# Editing an antibody Fv against an acylphosphatase

The target, an acylphosphatase from Actinomycetaceae: MSGDQYLKAVDVVVRGHVQGVGFRYRTMWAADEQGVAGWVRNEYDGSVKIHVEGVEHRVDMFLQTLRRGFPGARVSRLETSRSTPEGLRDFKVVY

The starting antibody Fv, with heavy and light variable domains: VH: EVQLVESGGGLVKPGGSLKLSCTASGFTFSKYVMSWVRQTPEKRLEWVAFIFAKLGSKYYPDTVKGRFTISRDNAENTLYLQMSSLKSEDTAIYYCAREDKYYADYWGLGTTLTVSS VL: DIQMTQSPSSLSASLGGRVTITCKASQDIYKYVAWYQHKPGKGPRLLIHYADTLQPGIPSRFSGSGSGRDYSFSISNLEPEDVATYYCLQVLDPPSFGAGTKLELK

In silico complex, binder last:
């Protein structure tokens, strides 16, 4: 009996008051809670970009956490698009 | 009873290397984010590294990034801190800590690193 | 970096008395503050998280309060075992600590 992987990769642009408020730090915690891999980066336009990949329902739970936001952050919009898995094994802050 | 026991501290010359260990017991080690926090001779506390639970993601302040590596062996319930390119500023008592959703709820007794010519 | 300005740096009080220690954050931290007790030769002990939530097994004579940038920690009915250094810590961002308050009994 083979196990099917329902893998999903999503690119996310988080808009709002999301830089300088611990957003990347809290994103790492959220990613580990769900066991999803990826990266998070501040963008020069004031947004936060995220790539996330993993088991589909775990990715979906992670995205739900982002939509709720974190303390001090105000998420006005979360723009998602389907992405190609990069084969990542952890979740990192990148620059 | 949660216990964290650090070891491996000592006297090292500037530019040297040292590896710290922390043995954990009384909880399911693999489920917890773990960290190293140090206390300087001035009694200031500073976080040094995090290692996350499910994927083993690592996170460091700029002061140690590239010189220190946190790691864990979940089979041995052991946390590590590999330190290289040591500086006098790295002199401190190093504590192993367990993180429960942002808060370090249990700490070890610490192990002392002295970096001196 | 979020800076935590803790005051006073030291204080002395009588058995059975009450003391209050404060921390001011350089920005709003939304109650993401913890208070630690640290005794020589031991690791720090978490007393309070989320500004006002007492950890299991910590006596109710310890308390915390505050919001925004301004946070307070109090000990009532001081006992000899309360002689220690106390630290605040913010956890909104990667952690940073106040400088500590050394408590002594008269």
């Amino acid at each position: 009996m083979s196990g099917d992987q329902y893998l999903k990769a999503v690119d996310v642009v988080v808009r709002g008051h999301v830089q300088g408020v611990g957003f990347r730090y809290r994103t790492m915690w959220a990613a580990d809670e769900q066991g999803v891999a990826g990266w998070v980066r501040n963008e020069y336009d004031g947004s936060v970009k995220i790539h996330v990949e993993g088991v589909e329902h775990r990715v979906d739970m992670f995205l739900q956490t982002l939509r709720r936001g974190f303390p001090g952050a105000r998420v006005s919009r979360l723009e998602t698009s389907r992405s190609t898995p990069e084969g990542l094994r952890d979740f990192k802050v990148v620059y | 009873e949660v216990q964290l026991v650090e070891s491996g501290g000592g006297l090292v010359k500037p530019g040297g290397s040292l590896k710290l260990s922390c043995t954990a017991s009384g909880f399911t080690f693999s489920k917890y984010v773990m960290s190293w926090v140090r206390q300087t001779p001035e009694k200031r506390l500073e976080w040094v590294a995090f290692i996350f639970a499910k994927l083993g993601s690592k996170y460091y302040p700029d002061t140690v990034k590239g010189r220190f590596t946190i790691s864990r062996d979940n089979a041995e319930n052991t946390l590590y801190l590999q330190m290289s390119s040591l500086k006098s500023e790295d002199t401190a008592i190093y504590y192993c800590a367990r993180e429960d959703k942002y808060y370090a709820d249990y700490w070890g007794l610490g192990t002392t690193l002295t970096v001196s010519s | 970096d979020i800076q935590m300005t803790q005051s006073p740096s030291s204080l002395s009080a009588s058995l059975g008395g009450r003391v209050t220690i404060t921390c001011k954050a350089s920005q709003d931290i939304y109650k993401y503050v913890a208070w630690y007790q640290h005794k020589p030769g031991k690791g720090p002990r978490l007393l309070i998280h989320y500004a006002d939530t007492l950890q299991p097994g910590i006596p109710s004579r310890f308390s915390g309060s505050g919001s925004g940038r301004d946070y307070s920690f109090s000990i009532s009915n001081l006992e000899p075992e309360d002689v220690a250094t106390y630290y605040c810590l913010q956890v909104l961002d990667p952690p940073s600590f106040g400088a500590g308050t050394k408590l002594e009994l008269k």

The site centered on a target helix bearing Tyr25, Arg26, Met28, Trp29, Asp32 and Glu33. The heavy chain lay along this helix and reached the target's Gly35 to Ala37 and Asp90 to Val93, while the light chain met Tyr25, Arg26 and the loop at Pro71 and Gly72. Residues are numbered sequentially along each chain, not by an antibody convention.

All structures and changes in binding described here were computed, and none was checked by experiment. Each round edited the working design, meaning the best so far, and was compared with it.

## The heavy-chain loops along the helix

Round 1 put aspartate in place of heavy-chain Ser57 and lysine in place of heavy-chain Tyr59, both in CDR-H2. The serine had hydrogen-bonded to the backbone of target Phe91, and the tyrosine had rested against target Tyr25, Met28 and Val93. The variant scored far below the working design, and no binding mode could be assigned reliably. Bringing charges to a largely nonpolar patch may have been costly, although the effects of the two edits could not be separated.

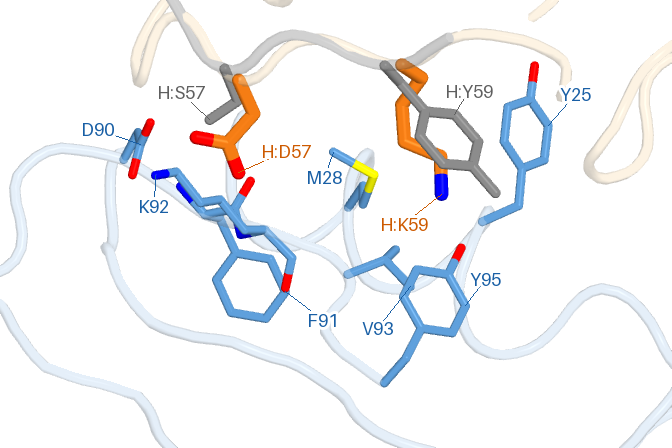
Heavy-chain Asp57 and Lys59 superimposed on the earlier pose near target Tyr25, Met28, Phe91 and Val93, with old side chains gray, new ones orange and target residues blue. In every panel, a dashed line is a polar contact in that particular model; the text counts only contacts that most of the models share.

Round 2 tried alanine in place of heavy-chain Tyr102, a CDR-H3 residue that hydrogen-bonded to target Arg26 and lay against both Arg26 and Trp29. The edit was predicted to be deleterious. Alanine still touched Trp29 but no longer reached Arg26, suggesting that a large ring with a polar tip was useful for spanning the two.

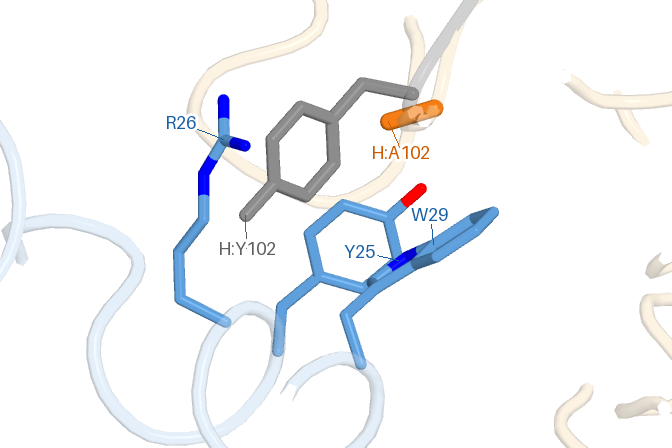
Alanine in place of heavy-chain Tyr102, beside target Tyr25, Arg26 and Trp29.

Round 3 introduced leucine in place of heavy-chain Phe50, a CDR-H2 residue that only grazed target Tyr25. This variant scored above the starting design and became the working design. Leucine, though smaller, made fuller contact with Tyr25, perhaps because its flexible, branched side chain could settle where a rigid ring could not.

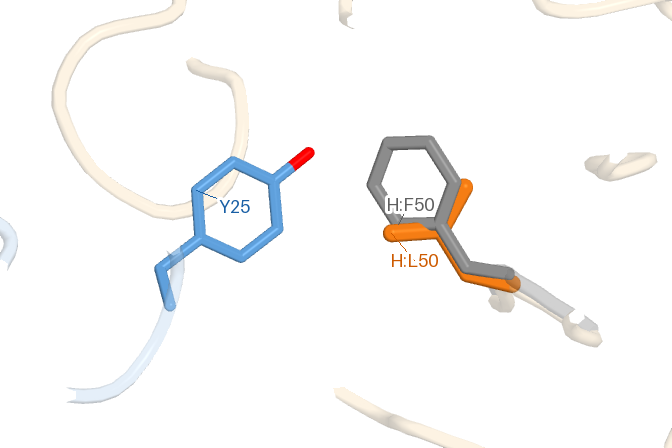
Leucine in place of heavy-chain Phe50, beside target Tyr25.

With Leu50 carried forward, round 4 put leucine in place of heavy-chain Phe52, the CDR-H2 ring that covered target Met28, Trp29 and Asp32. The edit was computed to be strongly unfavorable. Leucine touched the same residues, while heavy-chain Glu99 lost contact with Trp29. These small differences did not readily explain so large a penalty.

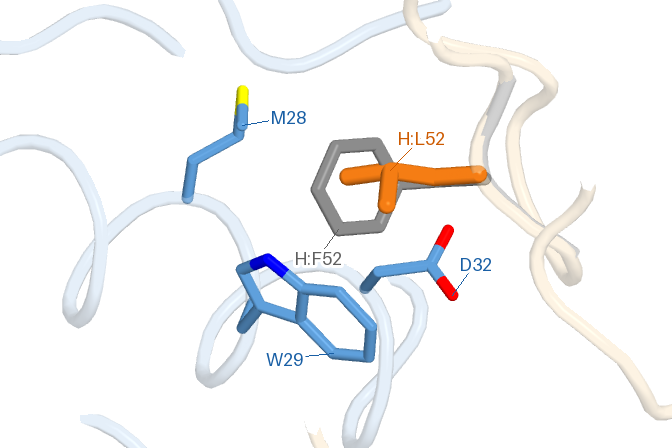
Leucine in place of heavy-chain Phe52, with target Met28, Trp29 and Asp32.

## CDR-L1 and CDR-H1 at Arg26 and Trp29

In round 5, arginine stood in place of light-chain Tyr32, which had nestled against target Arg26 and Pro71 from CDR-L1. The edit was expected to reduce affinity sharply, and the modelled complex was too uncertain to interpret. A plausible cause was the exchange of a ring, well suited to lying against arginine and proline, for a positive charge next to Arg26.

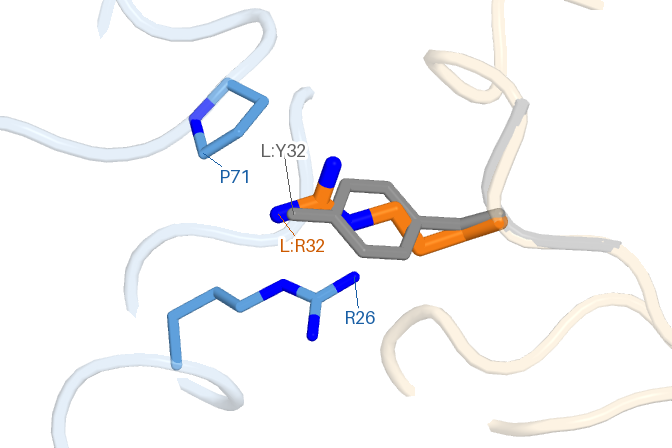
Light-chain Arg32, in place of tyrosine, superimposed on the earlier pose near target Arg26 and Pro71.

Round 6 combined leucine in place of heavy-chain Val33, in CDR-H1, with lysine in place of heavy-chain Phe52. Both original residues touched target Trp29, and the phenylalanine also met Met28 and Asp32. The pair scored far below the working design and yielded no dependable pose. Extra bulk at position 33, a poorly accommodated charge at position 52, or both could have disturbed the fit around Trp29.

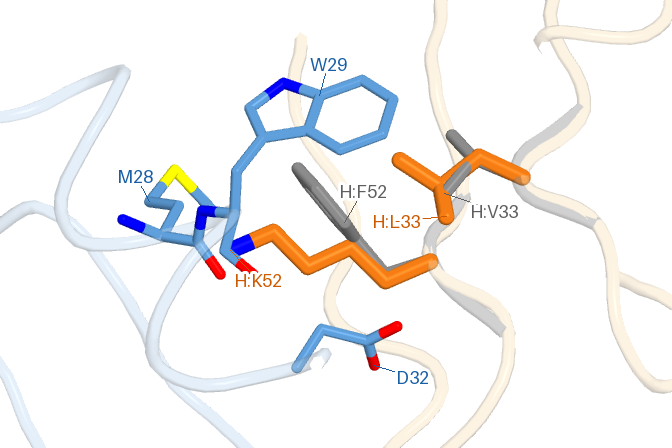
Heavy-chain Leu33 and Lys52 overlaid on the earlier pose, with target Met28, Trp29 and Asp32.

## CDR-H2 around Asp32

Round 7 placed glycine in place of heavy-chain Ala53, whose backbone hydrogen-bonded to target Asp32. The change was computed to be unfavorable. Glycine preserved the bond, but neighboring heavy-chain Lys54 lost its contact with target Gly35. Removing the methyl group may have loosened the loop.

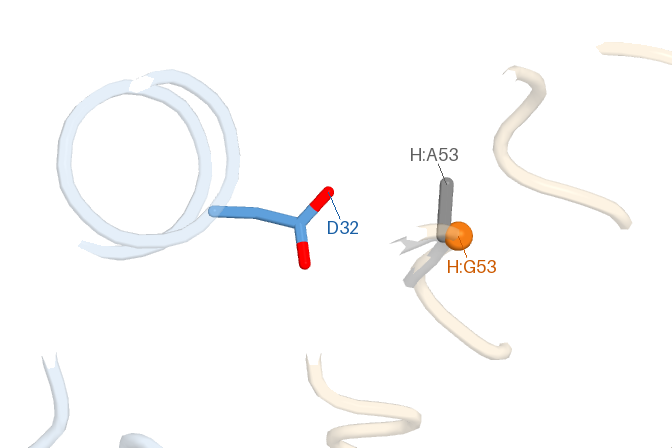
Glycine in place of heavy-chain Ala53, beside target Asp32.

Round 8 tested tyrosine in place of the same Ala53, again at the backbone bond to Asp32. This edit was predicted to be deleterious. The bond survived and the ring gained no new partner, so the contacts offered no direct explanation. Taken with the glycine result, it suggested that alanine supported the loop's shape without adding unused bulk.

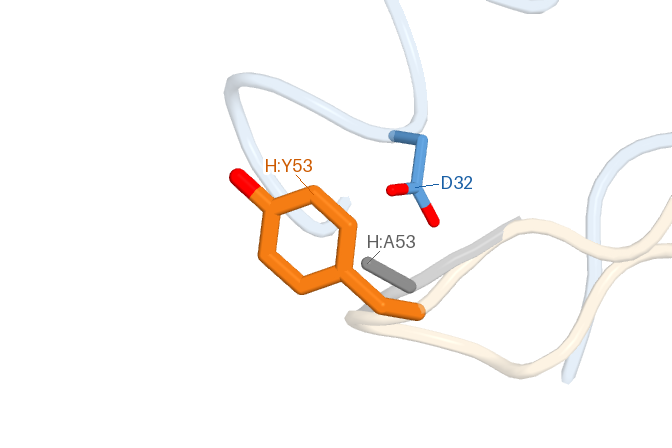
Tyrosine in place of heavy-chain Ala53, beside target Asp32.

Round 9 put isoleucine in place of heavy-chain Phe52, over target Met28, Trp29 and Asp32. A large reduction in affinity was expected, and the antibody could not be placed on the target with confidence. As with leucine, nonpolar character alone was evidently not enough to replace the ring.

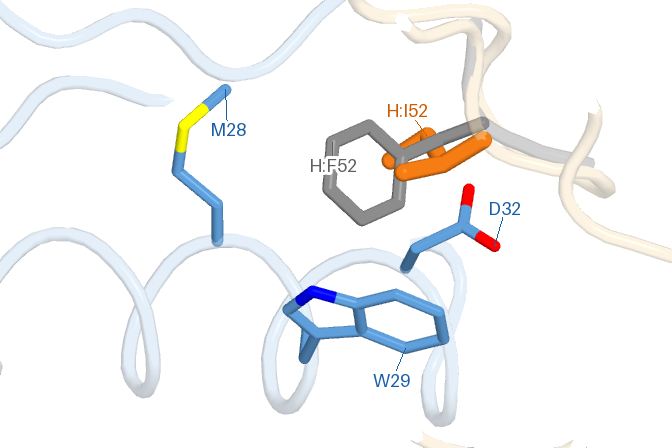
Heavy-chain Ile52 overlaid on the earlier pose, with target Met28, Trp29 and Asp32.

Round 10 introduced tyrosine in place of heavy-chain Leu55. The leucine bonded to target Asp32 through its backbone and fitted against Gly35, Val36, Ala37 and Asp90. The variant scored far below the working design. Tyrosine kept those packing partners, reached Arg89 and hydrogen-bonded to the Gly35 backbone. However, the bond to Asp32 disappeared, and heavy-chain Lys54 no longer packed against target Glu33. The larger ring probably shifted the loop, a cost that its additional contacts did not repay.

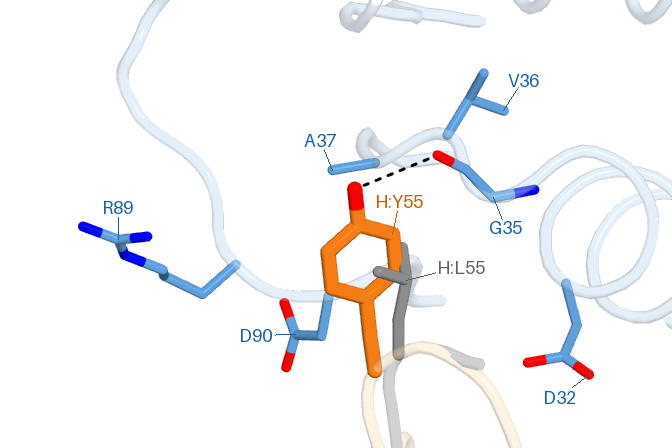
Tyrosine in place of heavy-chain Leu55, among target Asp32, Gly35, Val36, Ala37, Arg89 and Asp90.

In round 11, threonine stood in place of heavy-chain Phe52, the ring over target Met28, Trp29 and Asp32. The edit was predicted to be about neutral, and the working design kept phenylalanine. Threonine gave up Met28 and Trp29 but stayed against Asp32 and hydrogen-bonded to it. Heavy-chain Tyr59 and light-chain Tyr32 gained hydrogen bonds to the backbones of target Phe91 and Pro71, respectively, while heavy-chain Leu55 lost Val36 and Ala37. Polar bonding apparently offset the lost packing, an option that neither leucine nor isoleucine offered at position 52.

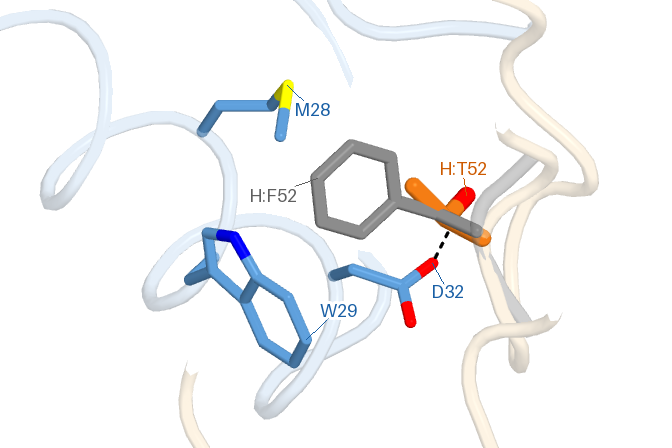
Threonine in place of heavy-chain Phe52, with target Met28, Trp29 and Asp32.

## CDR-H3 and the flanks of the site

Round 12 paired isoleucine in place of heavy-chain Tyr102 with leucine in place of light-chain Tyr30. In the working design, Tyr102 lay against target Arg26 and Trp29, and Tyr30 touched Gly72. Together the edits were computed to be unfavorable. Leucine maintained the Gly72 contact, whereas isoleucine held Trp29 but lost Arg26. That loss echoed the alanine variant and was a likely contributor, though a cost from the light-chain edit could not be excluded.

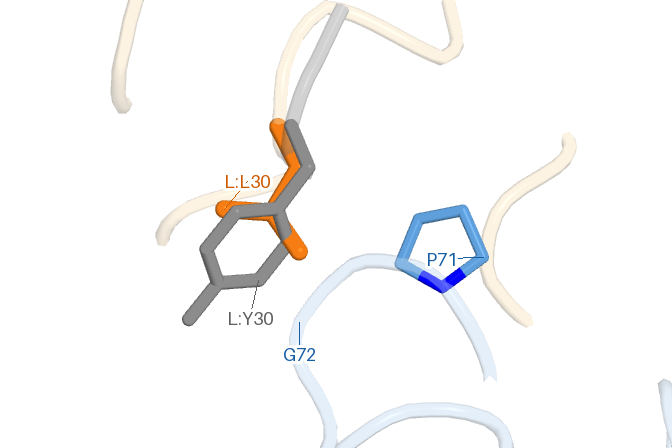
Leucine in place of light-chain Tyr30, beside target Pro71 and Gly72.

Round 13 put tyrosine in place of heavy-chain Phe52 and proline in place of heavy-chain Tyr102. The original rings both met target Trp29, with Phe52 also touching Met28 and Asp32, and Tyr102 touching Arg26. The combination was predicted to be strongly deleterious, and its binding geometry remained unresolved. Proline may have distorted CDR-H3 as well as removing its ring, or the added hydroxyl at position 52 may have fitted poorly. Neither edit was tested alone.

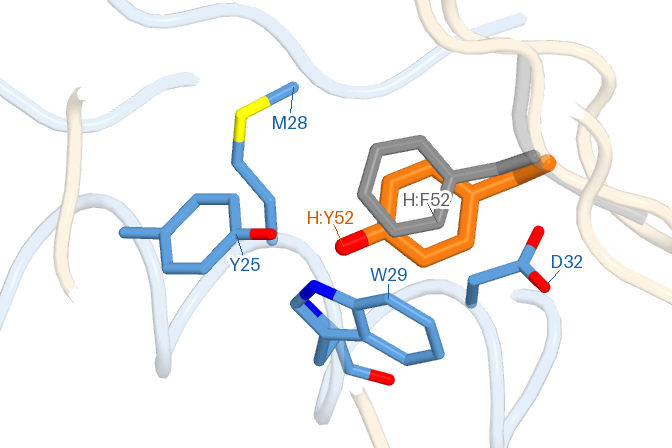
Heavy-chain Tyr52 superimposed on the earlier pose near target Tyr25, Met28, Trp29 and Asp32.

Round 14 tried threonine in place of heavy-chain Ser57, which hydrogen-bonded to the backbone of target Phe91. The variant scored about level with the working design and was not adopted. Threonine retained the bond and added contact with Asp90. Elsewhere, light-chain Tyr32 gained a hydrogen bond to target Arg26, and heavy-chain Leu55 lost Ala37. A small side chain with a hydroxyl seemed sufficient here.

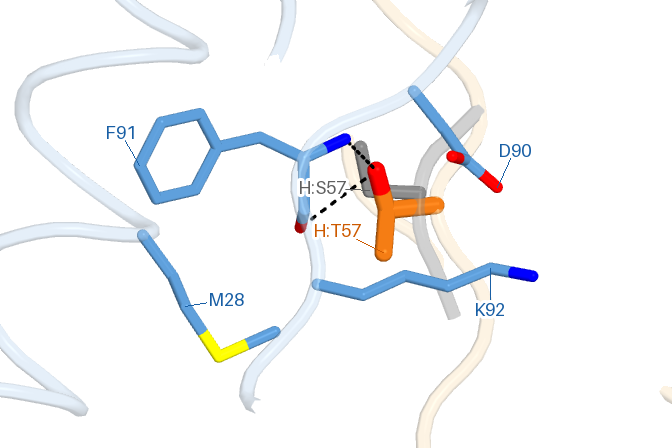
Threonine in place of heavy-chain Ser57, near target Met28, Asp90, Phe91 and Lys92.

## CDR-L3 and the helix

Round 15 introduced phenylalanine in place of light-chain Leu92 and serine in place of light-chain Pro94, both in CDR-L3. In the working design, the leucine touched target Val21 and Gly22, and the proline rested on Tyr25. The pair was expected to enhance affinity, and both edits entered the working design.

Phenylalanine bridged Val21 and Pro71, and its backbone hydrogen-bonded to Arg26. Serine hardly reached Tyr25, but light-chain Pro95 now lay against that ring and light-chain Asp93 met Gly22. Heavy-chain Glu99 lost its Trp29 contact. The larger ring and the freer backbone may together have reseated the loop, so neither edit could be credited alone.

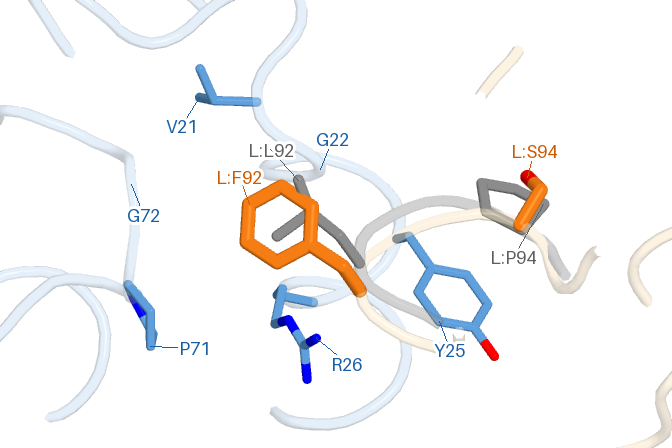
Light-chain Phe92 and Ser94, in place of leucine and proline, near target Val21, Gly22, Tyr25, Arg26 and Pro71.

Round 16 combined leucine in place of heavy-chain Phe52 with threonine in place of light-chain Val91. The phenylalanine covered target Met28, Trp29 and Asp32, and the valine's backbone hydrogen-bonded to Arg26. This variant scored below the working design. Both new residues kept their predecessors' contacts, while heavy-chain Leu50 traded target Tyr25 for Trp29. Leucine at position 52 was the likelier cause, given round 4, but the threonine's effect was not isolated.

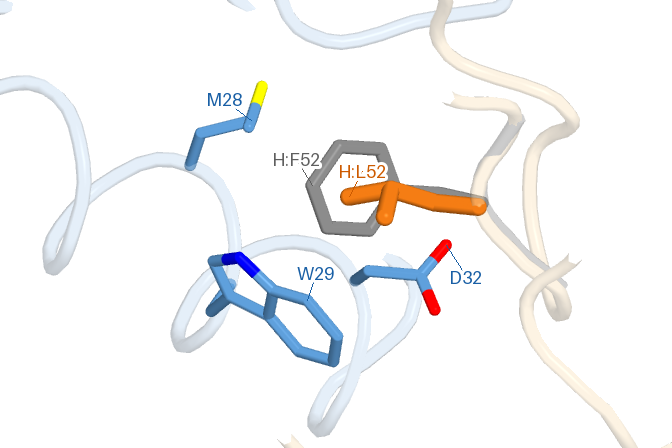
Leucine in place of heavy-chain Phe52, shown against target Met28, Trp29 and Asp32.

## The resulting Fv

The best design overall came from round 15 and carried heavy-chain Leu50 with light-chain Phe92 and Ser94. It scored above the starting design, and its interface was predicted with confidence.

Its sequence: VH: EVQLVESGGGLVKPGGSLKLSCTASGFTFSKYVMSWVRQTPEKRLEWVALIFAKLGSKYYPDTVKGRFTISRDNAENTLYLQMSSLKSEDTAIYYCAREDKYYADYWGLGTTLTVSS VL: DIQMTQSPSSLSASLGGRVTITCKASQDIYKYVAWYQHKPGKGPRLLIHYADTLQPGIPSRFSGSGSGRDYSFSISNLEPEDVATYYCLQVFDSPSFGAGTKLELK

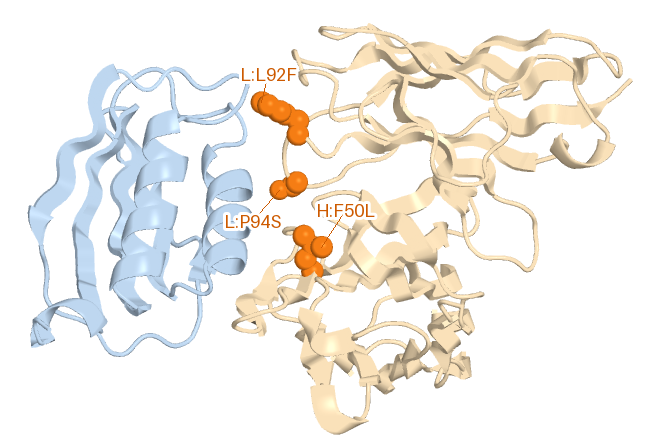
The whole final complex, with the target pale blue, the antibody pale orange and the side chains that differ from the start as orange spheres.

## What the target asked of a binder

The predictions favored a binder that surrounded the helix from Tyr25 to Asp32 with well-fitted, mostly uncharged side chains. Target Arg26 was best served by tyrosines at heavy-chain 102 and light-chain 32, supported by backbone hydrogen bonds from light-chain 91 and 92. At Tyr25, leucine was preferred to phenylalanine at heavy-chain 50. Phenylalanine at light-chain 92, bridging target Val21 and Pro71, was favored together with serine at light-chain 94.

Over target Met28, Trp29 and Asp32, heavy-chain 52 suited phenylalanine, with threonine a roughly equal alternative that relied on a hydrogen bond. Backbone bonds from heavy-chain 53 to 55 held Asp32, with alanine preferred at 53 and leucine at 55. Either serine or threonine at heavy-chain 57 satisfied the backbone of target Phe91.

The predictions argued against leucine or isoleucine at heavy-chain 52, glycine or tyrosine at 53, tyrosine at 55, and loss of the ring at 102. They also disfavored arginine at light-chain 32, beside the target's own arginine, and the paired charges at heavy-chain 57 and 59. Added contacts were no guarantee of higher predicted affinity, especially when they came at the expense of a backbone bond to Asp32.